The target, a Veg family protein from Pumilibacteraceae, had this sequence: MRKCAKSIDEVKDYVRNLVGSPLKISVNKGRKKIIRYSGSVLAVYPQVFTLKIADNKNLELLSCSYSDIICGDIKLSEATAR

The starting binder was an antibody Fv: VH: QVQLQESGPGLVKPSETLSLTCTVSGGSISGKYAYNGWIRQPPGKGLEWIGSIYDDGDTDYNPSLKSRVTISVDTSKNQFSLKMNSMTAADTAVYYCARTVVPYGKTSSGTTRILKDYWGQGTLVTVSS VL: QSALTQPPSVSGAPGQRVAISCTGSSANIGPGTNVHWYQQLPRTAPKLLIYGSNKRPSGVPDRFSGSQSGTSASLVITGLQPEDEADYFCQSFDFTEFAAVFGTGTKVTVL

Predicted starting complex, target first:
């Protein structure tokens, strides 16, 4: 089930509040392929945001659009505030 | 006025399993944006995160402890628990349970995160023969 | 695993300003991280003092403030009070280990 915010501004606000928070990240690559990462929101920009992801103990960047949240292609689940 | 209370034995023999329970009162253990966890502190030393259990039942553990730690929840009793196998003298510490709640507050320009944490008083666990 | 580095102790007279540093690495303090601070009074549980690097929970006096720059964070106490004598721990999240990491702790002494 996809969870969508009502607007781009709501998604921006949601993502901004997750900067630095530990996340479990699901990326829908299409054709029923879901890839899961651990990471955090690194930075928020007007049109995109970036994720810092851990892949096999390496930190990498993933650039995302806010539409990816709206349509459910990217899901951010907060892991812990600690 | 959420309150947390640890319960369990204060003395554990080497190689045996520690079992602690945290009872939450004044609020439900269930709930979105709430996280429960265990932290320990050897006497006179610093804090060490042991692990957390989330609202969906998923867990994360300190990698150095992961092989011997299990955290679980019993919603019917409003409790969560810690089991730690193969205890040694190095595991002697005060064990704290903690709960973090992160509700969102509204401002004139959007929303902001409000973080509240709750800790038990701590229970000393001594590992001794 | 690796702990965040804090000075072992700092001291100040009542009314003075003290600062506590917390130093880590890009994996645990840096862009895309949050630093939390806890106060631990003698023989008590830690209490959240600062979250999200610079936000105060309800009930925490405004003489406590936090900041973050580079791979370091700082807790500042202005108008130091006798009741501020305690241990202070920073905490962040290490993204390569996916683990919460506490600082080594700083004892604040009020002279």
């Amino acid at each position: 089930m996809r969870k969508c915010a009502k607007s781009i501004d709501e998604v921006k606000d949601y993502v901004r509040n997750l900067v630095g928070s530990p996340l479990k990240i699901s990326v829908n690559k299409g054709r029923k392929k879901i890839i899961r990462y651990s990471g955090s929101v690194l930075a928020v920009y007007p049109q995109v945001f970036t994720l810092k992801i851990a892949d096999n103990k390496n930190l990498e960047l993933l650039s995302c659009s806010y539409s990816d949240i709206i349509c459910g292609d990217i899901k951010l689940s907060e892991a812990t505030a600690r | 006025q959420v309150q947390l209370q640890e319960s369990g034995p204060g003395l554990v023999k080497p190689s045996e399993t520690l079992s602690l329970t945290c009872t939450v009162s004044g609020g439900s253990i269930s709930g979105k944006y709430a996280y429960n966890g265990w932290i320990r502190q050897p006497p006179g030393k610093g804090l060490e995160w042991i692990g957390s259990i989330y609202d969906d039942g998923d867990t994360d553990y300190n990698p150095s402890l992961k092989s011997r730690v299990t955290i679980s929840v019993d919603t019917s009793k409003n409790q969560f628990s810690l089991k730690m196998n193969s205890m040694t003298a190095a595991d002697t510490a005060v064990y704290y349970c903690a709960r973090t709640v992160v509700p969102y507050g509204k401002t004139s320009s959007g929303t902001t995160r409000i973080l509240k944490d709750y800790w038990g008083q701590g229970t000393l666990v001594t590992v001794s023969s | 695993q690796s702990a965040l580095t804090q000075p072992p102790s700092v001291s100040g007279a009542p009314g003075q300003r003290v600062a506590i540093s917390c130093t880590g690495s890009s994996a645990n303090i840096g862009p895309g991280t949050n630093v939390h601070w806890y106060q631990q009074l003698p023989r008590t549980a830690p209490k959240l003092l600062i979250y999200g690097s610079n936000k105060r929970p309800s009930g925490v006096p405004d003489r406590f403030s936090g900041s973050q720059s580079g791979t370091s964070a700082s807790l500042v106490i202005t108008g130091l009070q006798p009741e501020d004598e305690a241990d202070y721990f920073c905490q962040s999240f290490d993204f390569t280990e996916f683990a919460a990491v506490f600082g080594t702790g700083t004892k604040v002494t009020v002279l």

Residues are numbered sequentially along each chain; H: and L: mark the binder's heavy and light chains, and unprefixed residues belong to the target. All structures and effects were computed rather than measured, with each outcome resting on how a structure prediction model rated the interface.

The site spanned helical Asp13 and Asn17, the Val19–Pro22 loop, strands bearing Lys24, Ser38–Ser40, Lys52 and Glu78, and the tail ending at Arg82. Initially, the heavy chain engaged the helix, Lys24, Glu78 and the tail, while the light chain covered the loop and neighbouring strands and also met Arg82. Each round mutated the parent sequence, the best design up to that point.

## Round 1: CDR-H1 and CDR-H2

H:p.Tyr35His + H:p.Gly57Arg replaced a tyrosine that hydrogen-bonded to Glu78 and rested on Thr80, and a glycine without stable target contact. By the model, the variant was more likely to bind, and it became the parent sequence. H:His35 lay against both residues and hydrogen-bonded to the Thr80 backbone, while H:Arg57 found no partner. The smaller ring may have suited the tail, although neither mutation was tested alone.

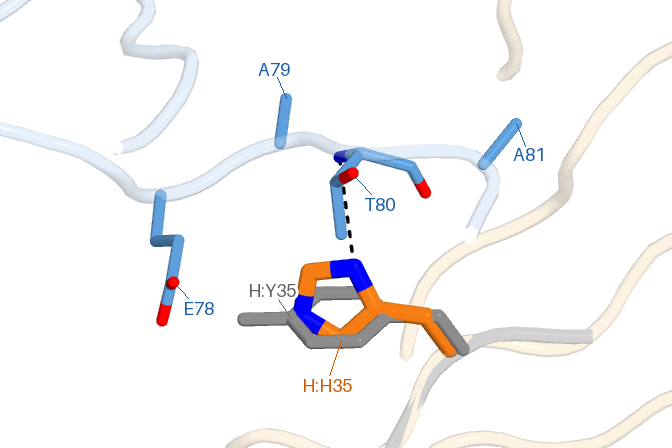
H:p.Tyr35His beside Glu78–Ala81, with the old side chain gray, the new one orange and target residues blue. In every panel, a dashed line is a polar contact in that particular model; the text follows the consensus of the predictions, so the two can differ.

## Round 2: Three hydroxyl side chains

Before H:p.Ser52Asn + H:p.Thr59Val + L:p.Ser26Arg, the heavy-chain residues grazed Thr80 and Lys24, respectively, and the L:Ser26 backbone bonded to Lys52. The predicted likelihood of binding was about the same, so the parent sequence stood. Neither new heavy-chain residue held a contact, and L:Arg26 only brushed Lys52 and Leu59, suggesting peripheral positions.

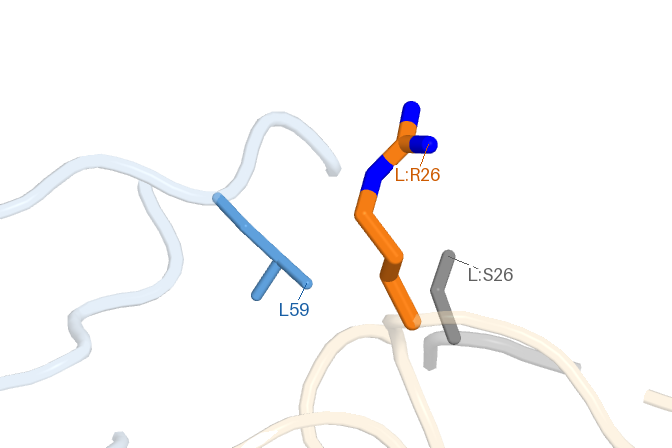
L:p.Ser26Arg shown with Leu59.

## Round 3: CDR-L1 and CDR-L3

L:p.Pro31Gly + L:p.Gly32Phe + L:p.Phe98Leu altered two residues whose backbones bonded to Lys52 and Ser40, respectively, and a ring covering Leu23, Lys24, Ser38 and Ala79. The model judged binding far less likely. It could not place the binder reliably. A reshaped CDR-L1, crowding at L:32 or loss of the aromatic ring could each have contributed.

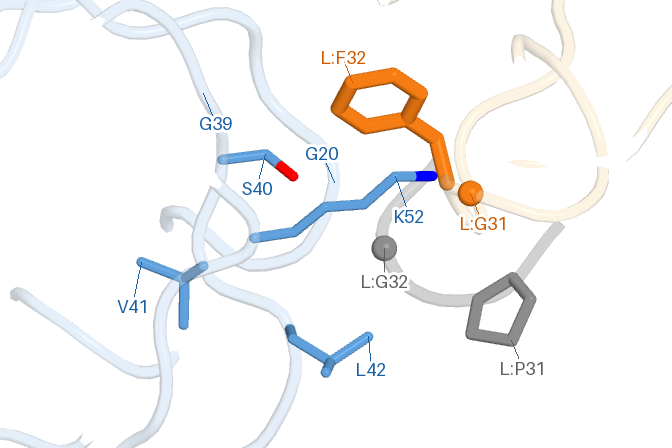
L:p.Pro31Gly + L:p.Gly32Phe overlaid on the parent's pose near Gly20, Ser40 and Lys52.

## Round 4: Lysine at H:35

H:p.His35Lys exchanged the ring that contacted Glu78 and bonded to the Thr80 backbone. This variant was far less likely to bind, by the model, and no dependable arrangement emerged. A flexible cation apparently could not stand in for a compact ring, even beside acidic Glu78.

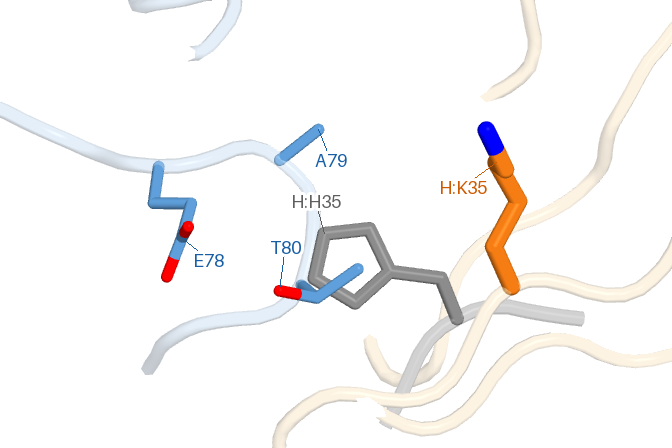
H:p.His35Lys with Glu78, Ala79 and Thr80.

## Round 5: Larger aromatics

In H:p.Tyr104Trp + L:p.Thr33Tyr, the outgoing tyrosine lay against Asn17, and the threonine skimmed Gly20 and Lys52. Binding became less likely in the prediction. H:Trp104 met Tyr14 and L:Tyr33 leaned on Lys52, but backbone hydrogen bonds from H:Thr111 to Arg16 and L:Ser26 to Lys52 disappeared. The added bulk may have displaced neighbouring contacts.

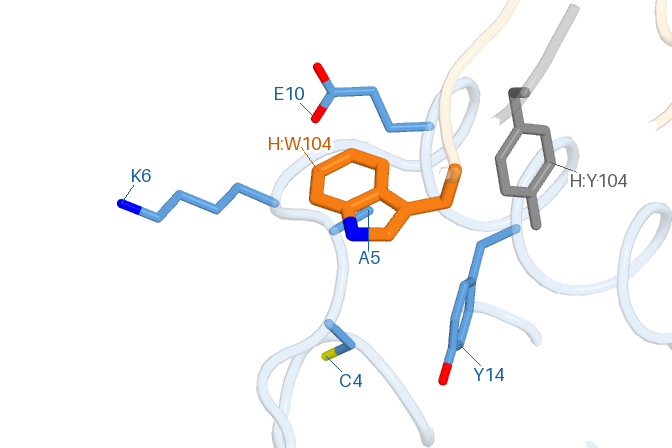
H:p.Tyr104Trp near Lys6, Glu10 and Tyr14, with the parent overlaid on the new pose.

## Round 6: Two CDR-L1 positions

L:p.Pro31Leu + L:p.Asn34Lys replaced the proline bonded to Lys52 and an asparagine that hydrogen-bonded to the Val19 backbone while resting on Gly20. The pair was far less likely to bind, according to the model. L:Leu31 lost contact, L:Lys34 made a main-chain bond with Gly20 instead of reaching Val19, and L:Gly32 released Ser40. The loop's hydrogen-bond network appeared to have been disrupted.

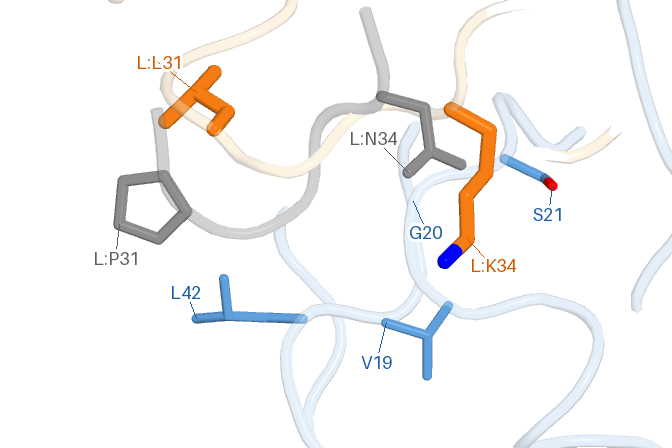
L:p.Pro31Leu + L:p.Asn34Lys with Val19–Ser21 and Leu42.

## Round 7: CDR-H2 and CDR-L3

Before H:p.Tyr54Val + L:p.Gln91Leu + L:p.Ala100Gly, the tyrosine covered Ala79 and Thr80 and bonded to the latter's backbone. The glutamine grazed Ala81 and Arg82, and the alanine had no stable contact. The model rated the variant less likely to bind. The binder shifted, with H:Val54 on Ser77 and L:Leu91 on Arg82, and H:Asp58 lost its salt bridge to Lys24. Removing the ring possibly deprived the tail of support.

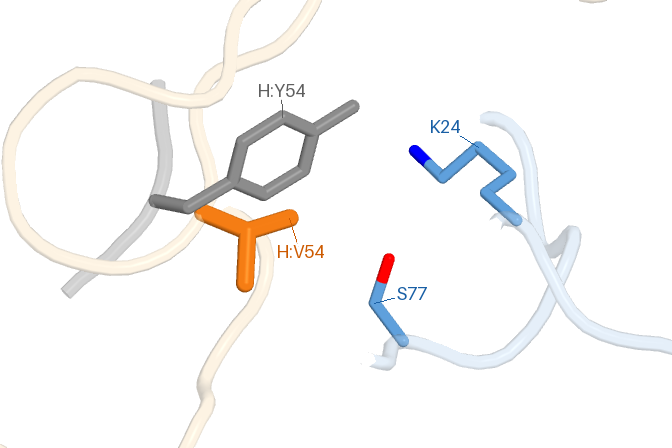
H:p.Tyr54Val near Lys24 and Ser77, with the parent superposed on the new pose.

## Round 8: Lysine at L:34

L:p.Asn34Lys now replaced the partner of Val19 and Gly20 on its own. By the model, binding was again far less likely, and the placement was uncertain. This mutation thus sufficed for a large loss, probably because long, charged lysine could not reproduce the short amide's bond to the backbone.

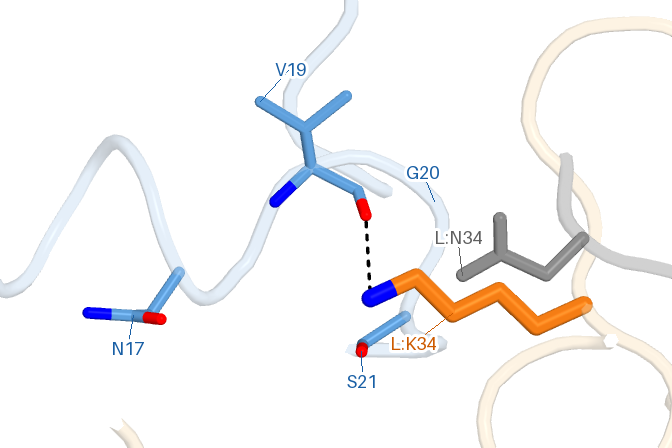
L:p.Asn34Lys beside Asn17 and Val19–Ser21.

## Round 9: Glutamate at H:100

H:p.Thr100Glu changed a threonine that only brushed Arg82 in the parent sequence. The variant was about as likely to bind, by the model, and was not retained. H:Glu100 lightly touched Thr80, Ala81 and Arg82 without forming a salt bridge, suggesting that opposite charges needed suitable geometry as well as proximity.

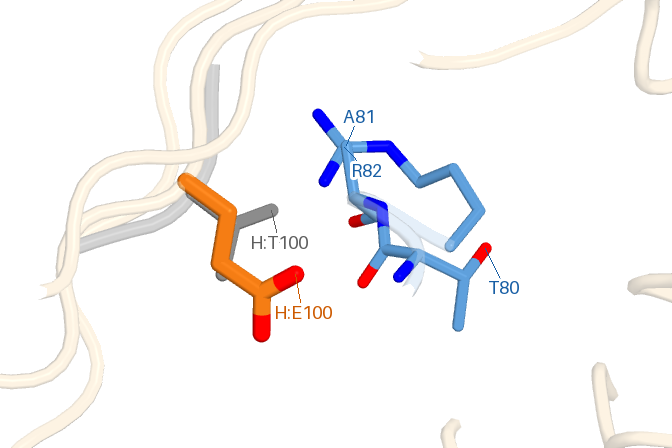
H:p.Thr100Glu with Thr80–Arg82.

## Round 10: Two charged residues

H:p.Asp60Pro + H:p.Arg113Thr replaced the salt-bridge partners of Lys24 and Glu78, respectively; the arginine also lay along Asn17 and bonded to it through the backbone. Predicted binding was far less likely, with no reliable complex. Losing both ion pairs was a plausible cause, though proline might also have distorted CDR-H2.

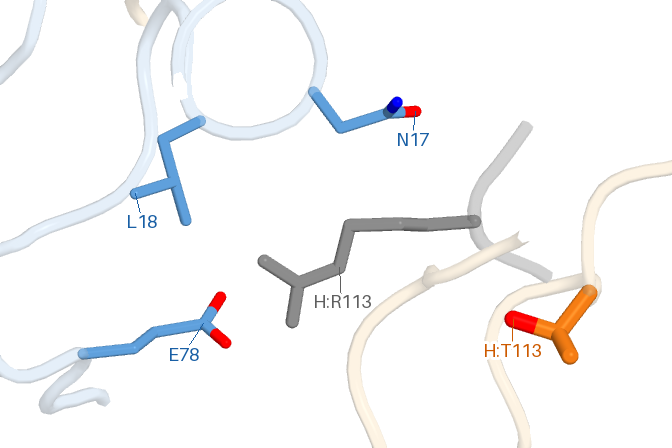
H:p.Arg113Thr overlaid on the parent's pose beside Asn17, Leu18 and Glu78.

## Round 11: H:115 and L:32

H:p.Leu115Val + L:p.Gly32Leu changed a leucine without steady contact and the glycine whose backbone bonded to Ser40. The model found this variant far less likely to bind. H:Val115 remained unengaged, while L:Leu32 merely grazed Gly20 and Leu42 and lacked the Ser40 bond. Together with round 3, this suggested little room for a large side chain at L:32.

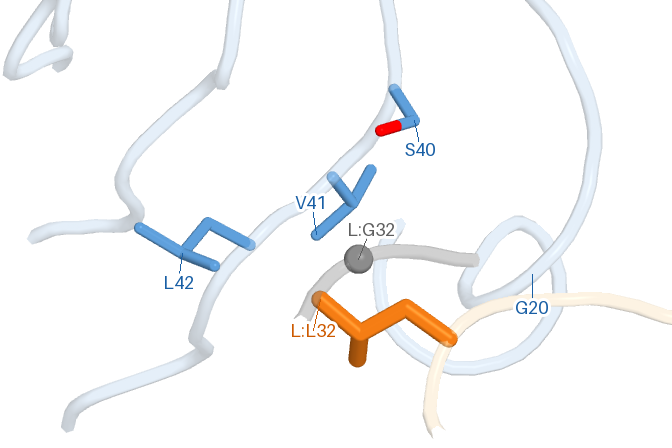
L:p.Gly32Leu with Gly20 and Ser40–Leu42.

## Round 12: Glutamate at H:103

H:p.Pro103Glu replaced a CDR-H3 proline that had no stable target contact. The variant was more likely to bind, by the model, and became the parent sequence. H:Glu103 had no partner either, so contacts did not explain the gain; altered loop flexibility or long-range electrostatics remained possibilities.

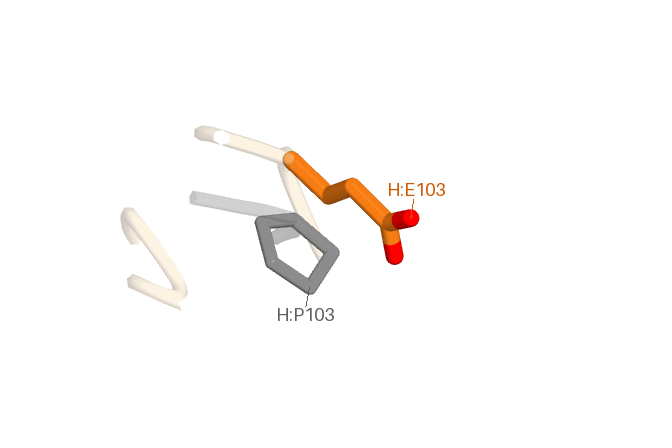
H:p.Pro103Glu, with no target residue close enough to draw.

## Round 13: Alanine at L:33

L:p.Thr33Ala shortened a residue that skimmed Gly20 and Lys52. The modelled likelihood of binding fell. Alanine kept those light contacts, but neighbouring L:Gly32 exchanged its Ser40 bond for one with the Gly20 backbone. Threonine may therefore have helped to position the loop.

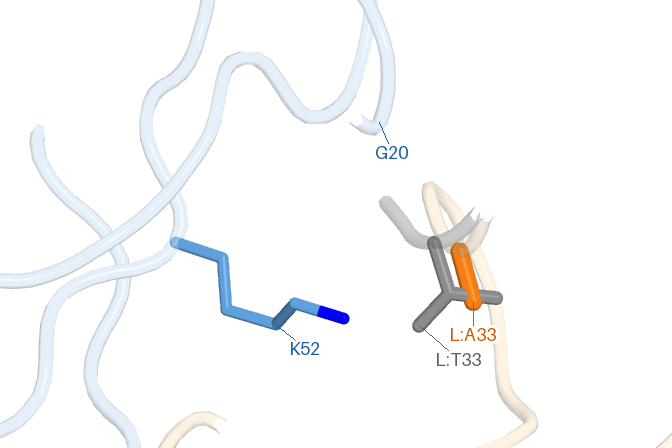
L:p.Thr33Ala with Gly20 and Lys52.

## Round 14: Three loops

H:p.Arg113Ser + L:p.Asn34Thr + L:p.Phe93Val replaced the arginine engaging Asn17, Ser21 and Glu78, the asparagine at Val19 and Gly20, and a ring on Pro22. Binding was far less likely, by the model. H:Ser113 scarcely reached Asn17 and Glu78, L:Thr34 bonded to Gly20 through its main chain, and L:Val93 still met Pro22. The lost salt bridge and Val19 bond were likely contributors, but their effects could not be separated.

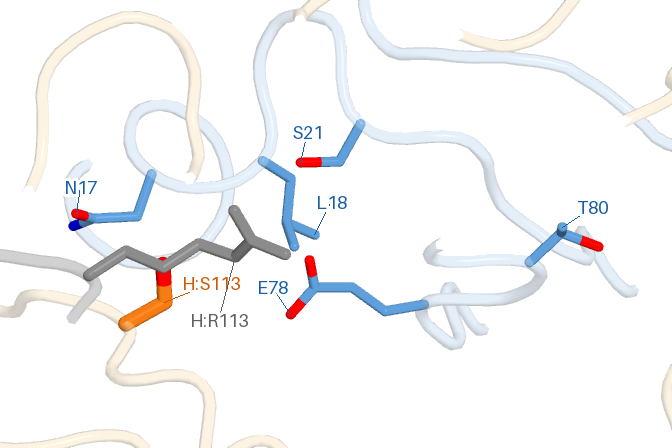
H:p.Arg113Ser with Asn17, Ser21 and Glu78.

## Round 15: Phenylalanine at H:54

H:p.Tyr54Phe removed the hydroxyl from a ring resting on Ala79 and Thr80. The model saw essentially no change in the likelihood of binding, and the parent sequence stayed. H:Phe54 only grazed Glu78, implying that neither the hydroxyl nor that exact packing was essential.

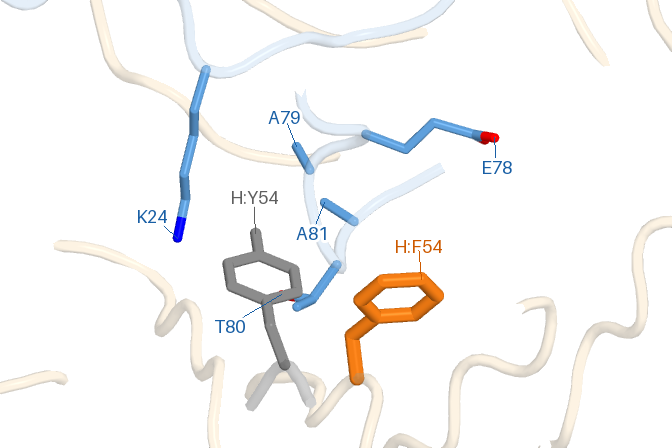
H:p.Tyr54Phe with Lys24 and Glu78–Ala81.

## Round 16: Two tyrosines

H:p.His35Tyr + L:p.Pro31Tyr reverted the histidine, then resting on Thr80, and replaced the proline bonded to Lys52. The combination was less likely to bind in the model. H:Tyr35 contacted Glu78 and Thr80, while L:Tyr31 bonded to Lys52 and spread over Ala54 and Leu59. However, the bonds from L:Gly32 to Ser40 and L:Asn34 to Val19 vanished. Their loss, or the reversion, may have outweighed the added packing.

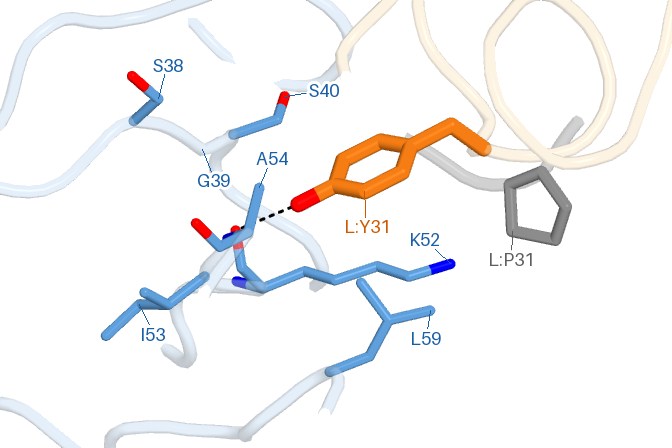
L:p.Pro31Tyr near Lys52, Ala54 and Leu59, with the parent overlaid on the new pose.

## Round 17: Two lysines

H:p.Arg113Lys + L:p.Asn34Lys revisited the arginine at Asn17, Ser21 and Glu78 and the asparagine at Val19 and Gly20. By the model, the variant was less likely to bind. H:Lys113 preserved the hydrogen bonds and salt bridge but not the packing against Asn17, and L:Lys34 kept only Gly20. Round 8 pointed to L:Lys34 as the liability, although why the loss was milder here was unclear.

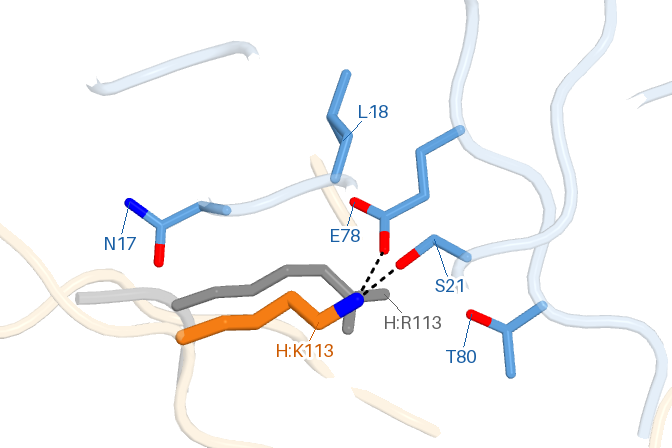
H:p.Arg113Lys with Asn17, Ser21 and Glu78.

## Round 18: Larger nonpolar residues

Before H:p.Gly31Ala + L:p.Phe98Trp + L:p.Ala100Val, the glycine had no stable contact, the phenylalanine lay against Lys24, Ser38 and Ala79, and the alanine brushed Arg82. The model rated this variant more likely to bind, and all three mutations were kept. L:Trp98 settled on Pro22 and Ser38, while contacts at the other two positions were unchanged. Elsewhere, H:Leu115 gained Ala81 and L:Phe95 gained Ala54, though losses included the H:Asp60 salt bridge to Lys24. Better nonpolar packing may have compensated, but no single mutation could be credited.

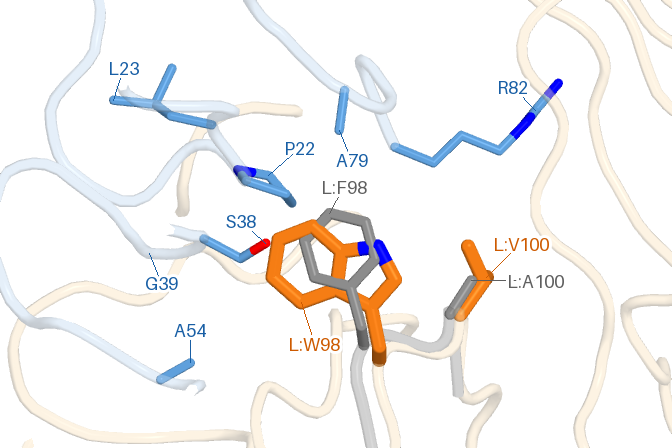
L:p.Phe98Trp + L:p.Ala100Val with Pro22, Ser38, Ala79 and Arg82.

## The resulting design and the target's preferences

The best design overall came from round 18: VH: QVQLQESGPGLVKPSETLSLTCTVSGGSISAKYAHNGWIRQPPGKGLEWIGSIYDDRDTDYNPSLKSRVTISVDTSKNQFSLKMNSMTAADTAVYYCARTVVEYGKTSSGTTRILKDYWGQGTLVTVSS VL: QSALTQPPSVSGAPGQRVAISCTGSSANIGPGTNVHWYQQLPRTAPKLLIYGSNKRPSGVPDRFSGSQSGTSASLVITGLQPEDEADYFCQSFDFTEWAVVFGTGTKVTVL

It carried H:p.Gly31Ala + H:p.Tyr35His + H:p.Gly57Arg + H:p.Pro103Glu + L:p.Phe98Trp + L:p.Ala100Val. By the model, it was far more likely to bind than the starting antibody, and its interface was predicted with confidence.

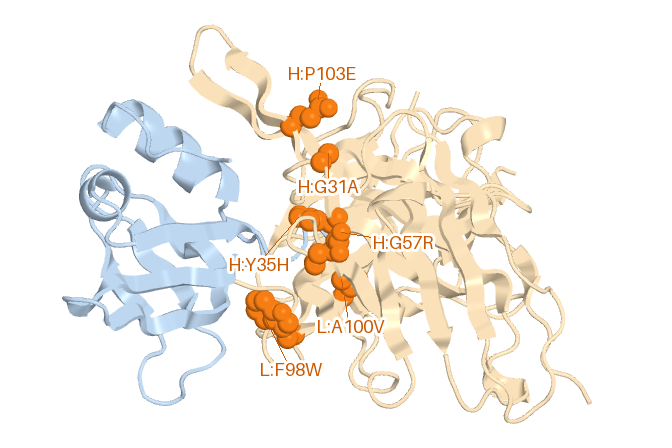
The final complex, with the target pale blue, the binder pale orange and side chains differing from the start as orange spheres.

The predictions favoured a closely fitted CDR-L1, with backbone bonds from L:Pro31 to Lys52 and L:Gly32 to Ser40, threonine at L:33, and the short amide of L:Asn34 reaching the Val19 backbone. Around Pro22, they favoured aromatic rings, supplied by L:Phe93, L:Phe95 and L:Trp98. A long cation at H:113 linked Asn17 to Glu78, while acidic H:Asp58 paired with Lys24. The tail rested on a compact histidine at H:35 and an aromatic ring at H:54, with Arg82 held by H:Thr100, H:Asp117, L:His36, L:Tyr38 and L:Gln91. Glutamate was preferred to proline at H:103 despite making no steady contact.

The clearest residues to avoid were lysine at H:35 or L:34 and alanine at L:33, each unfavourable alone. Bulk at L:31 or L:32 and short side chains at H:113 also fared poorly, though only tested alongside other mutations. Overall, the predictions favoured added packing only where the CDR-L1 hydrogen bonds and the Glu78 salt bridge were preserved.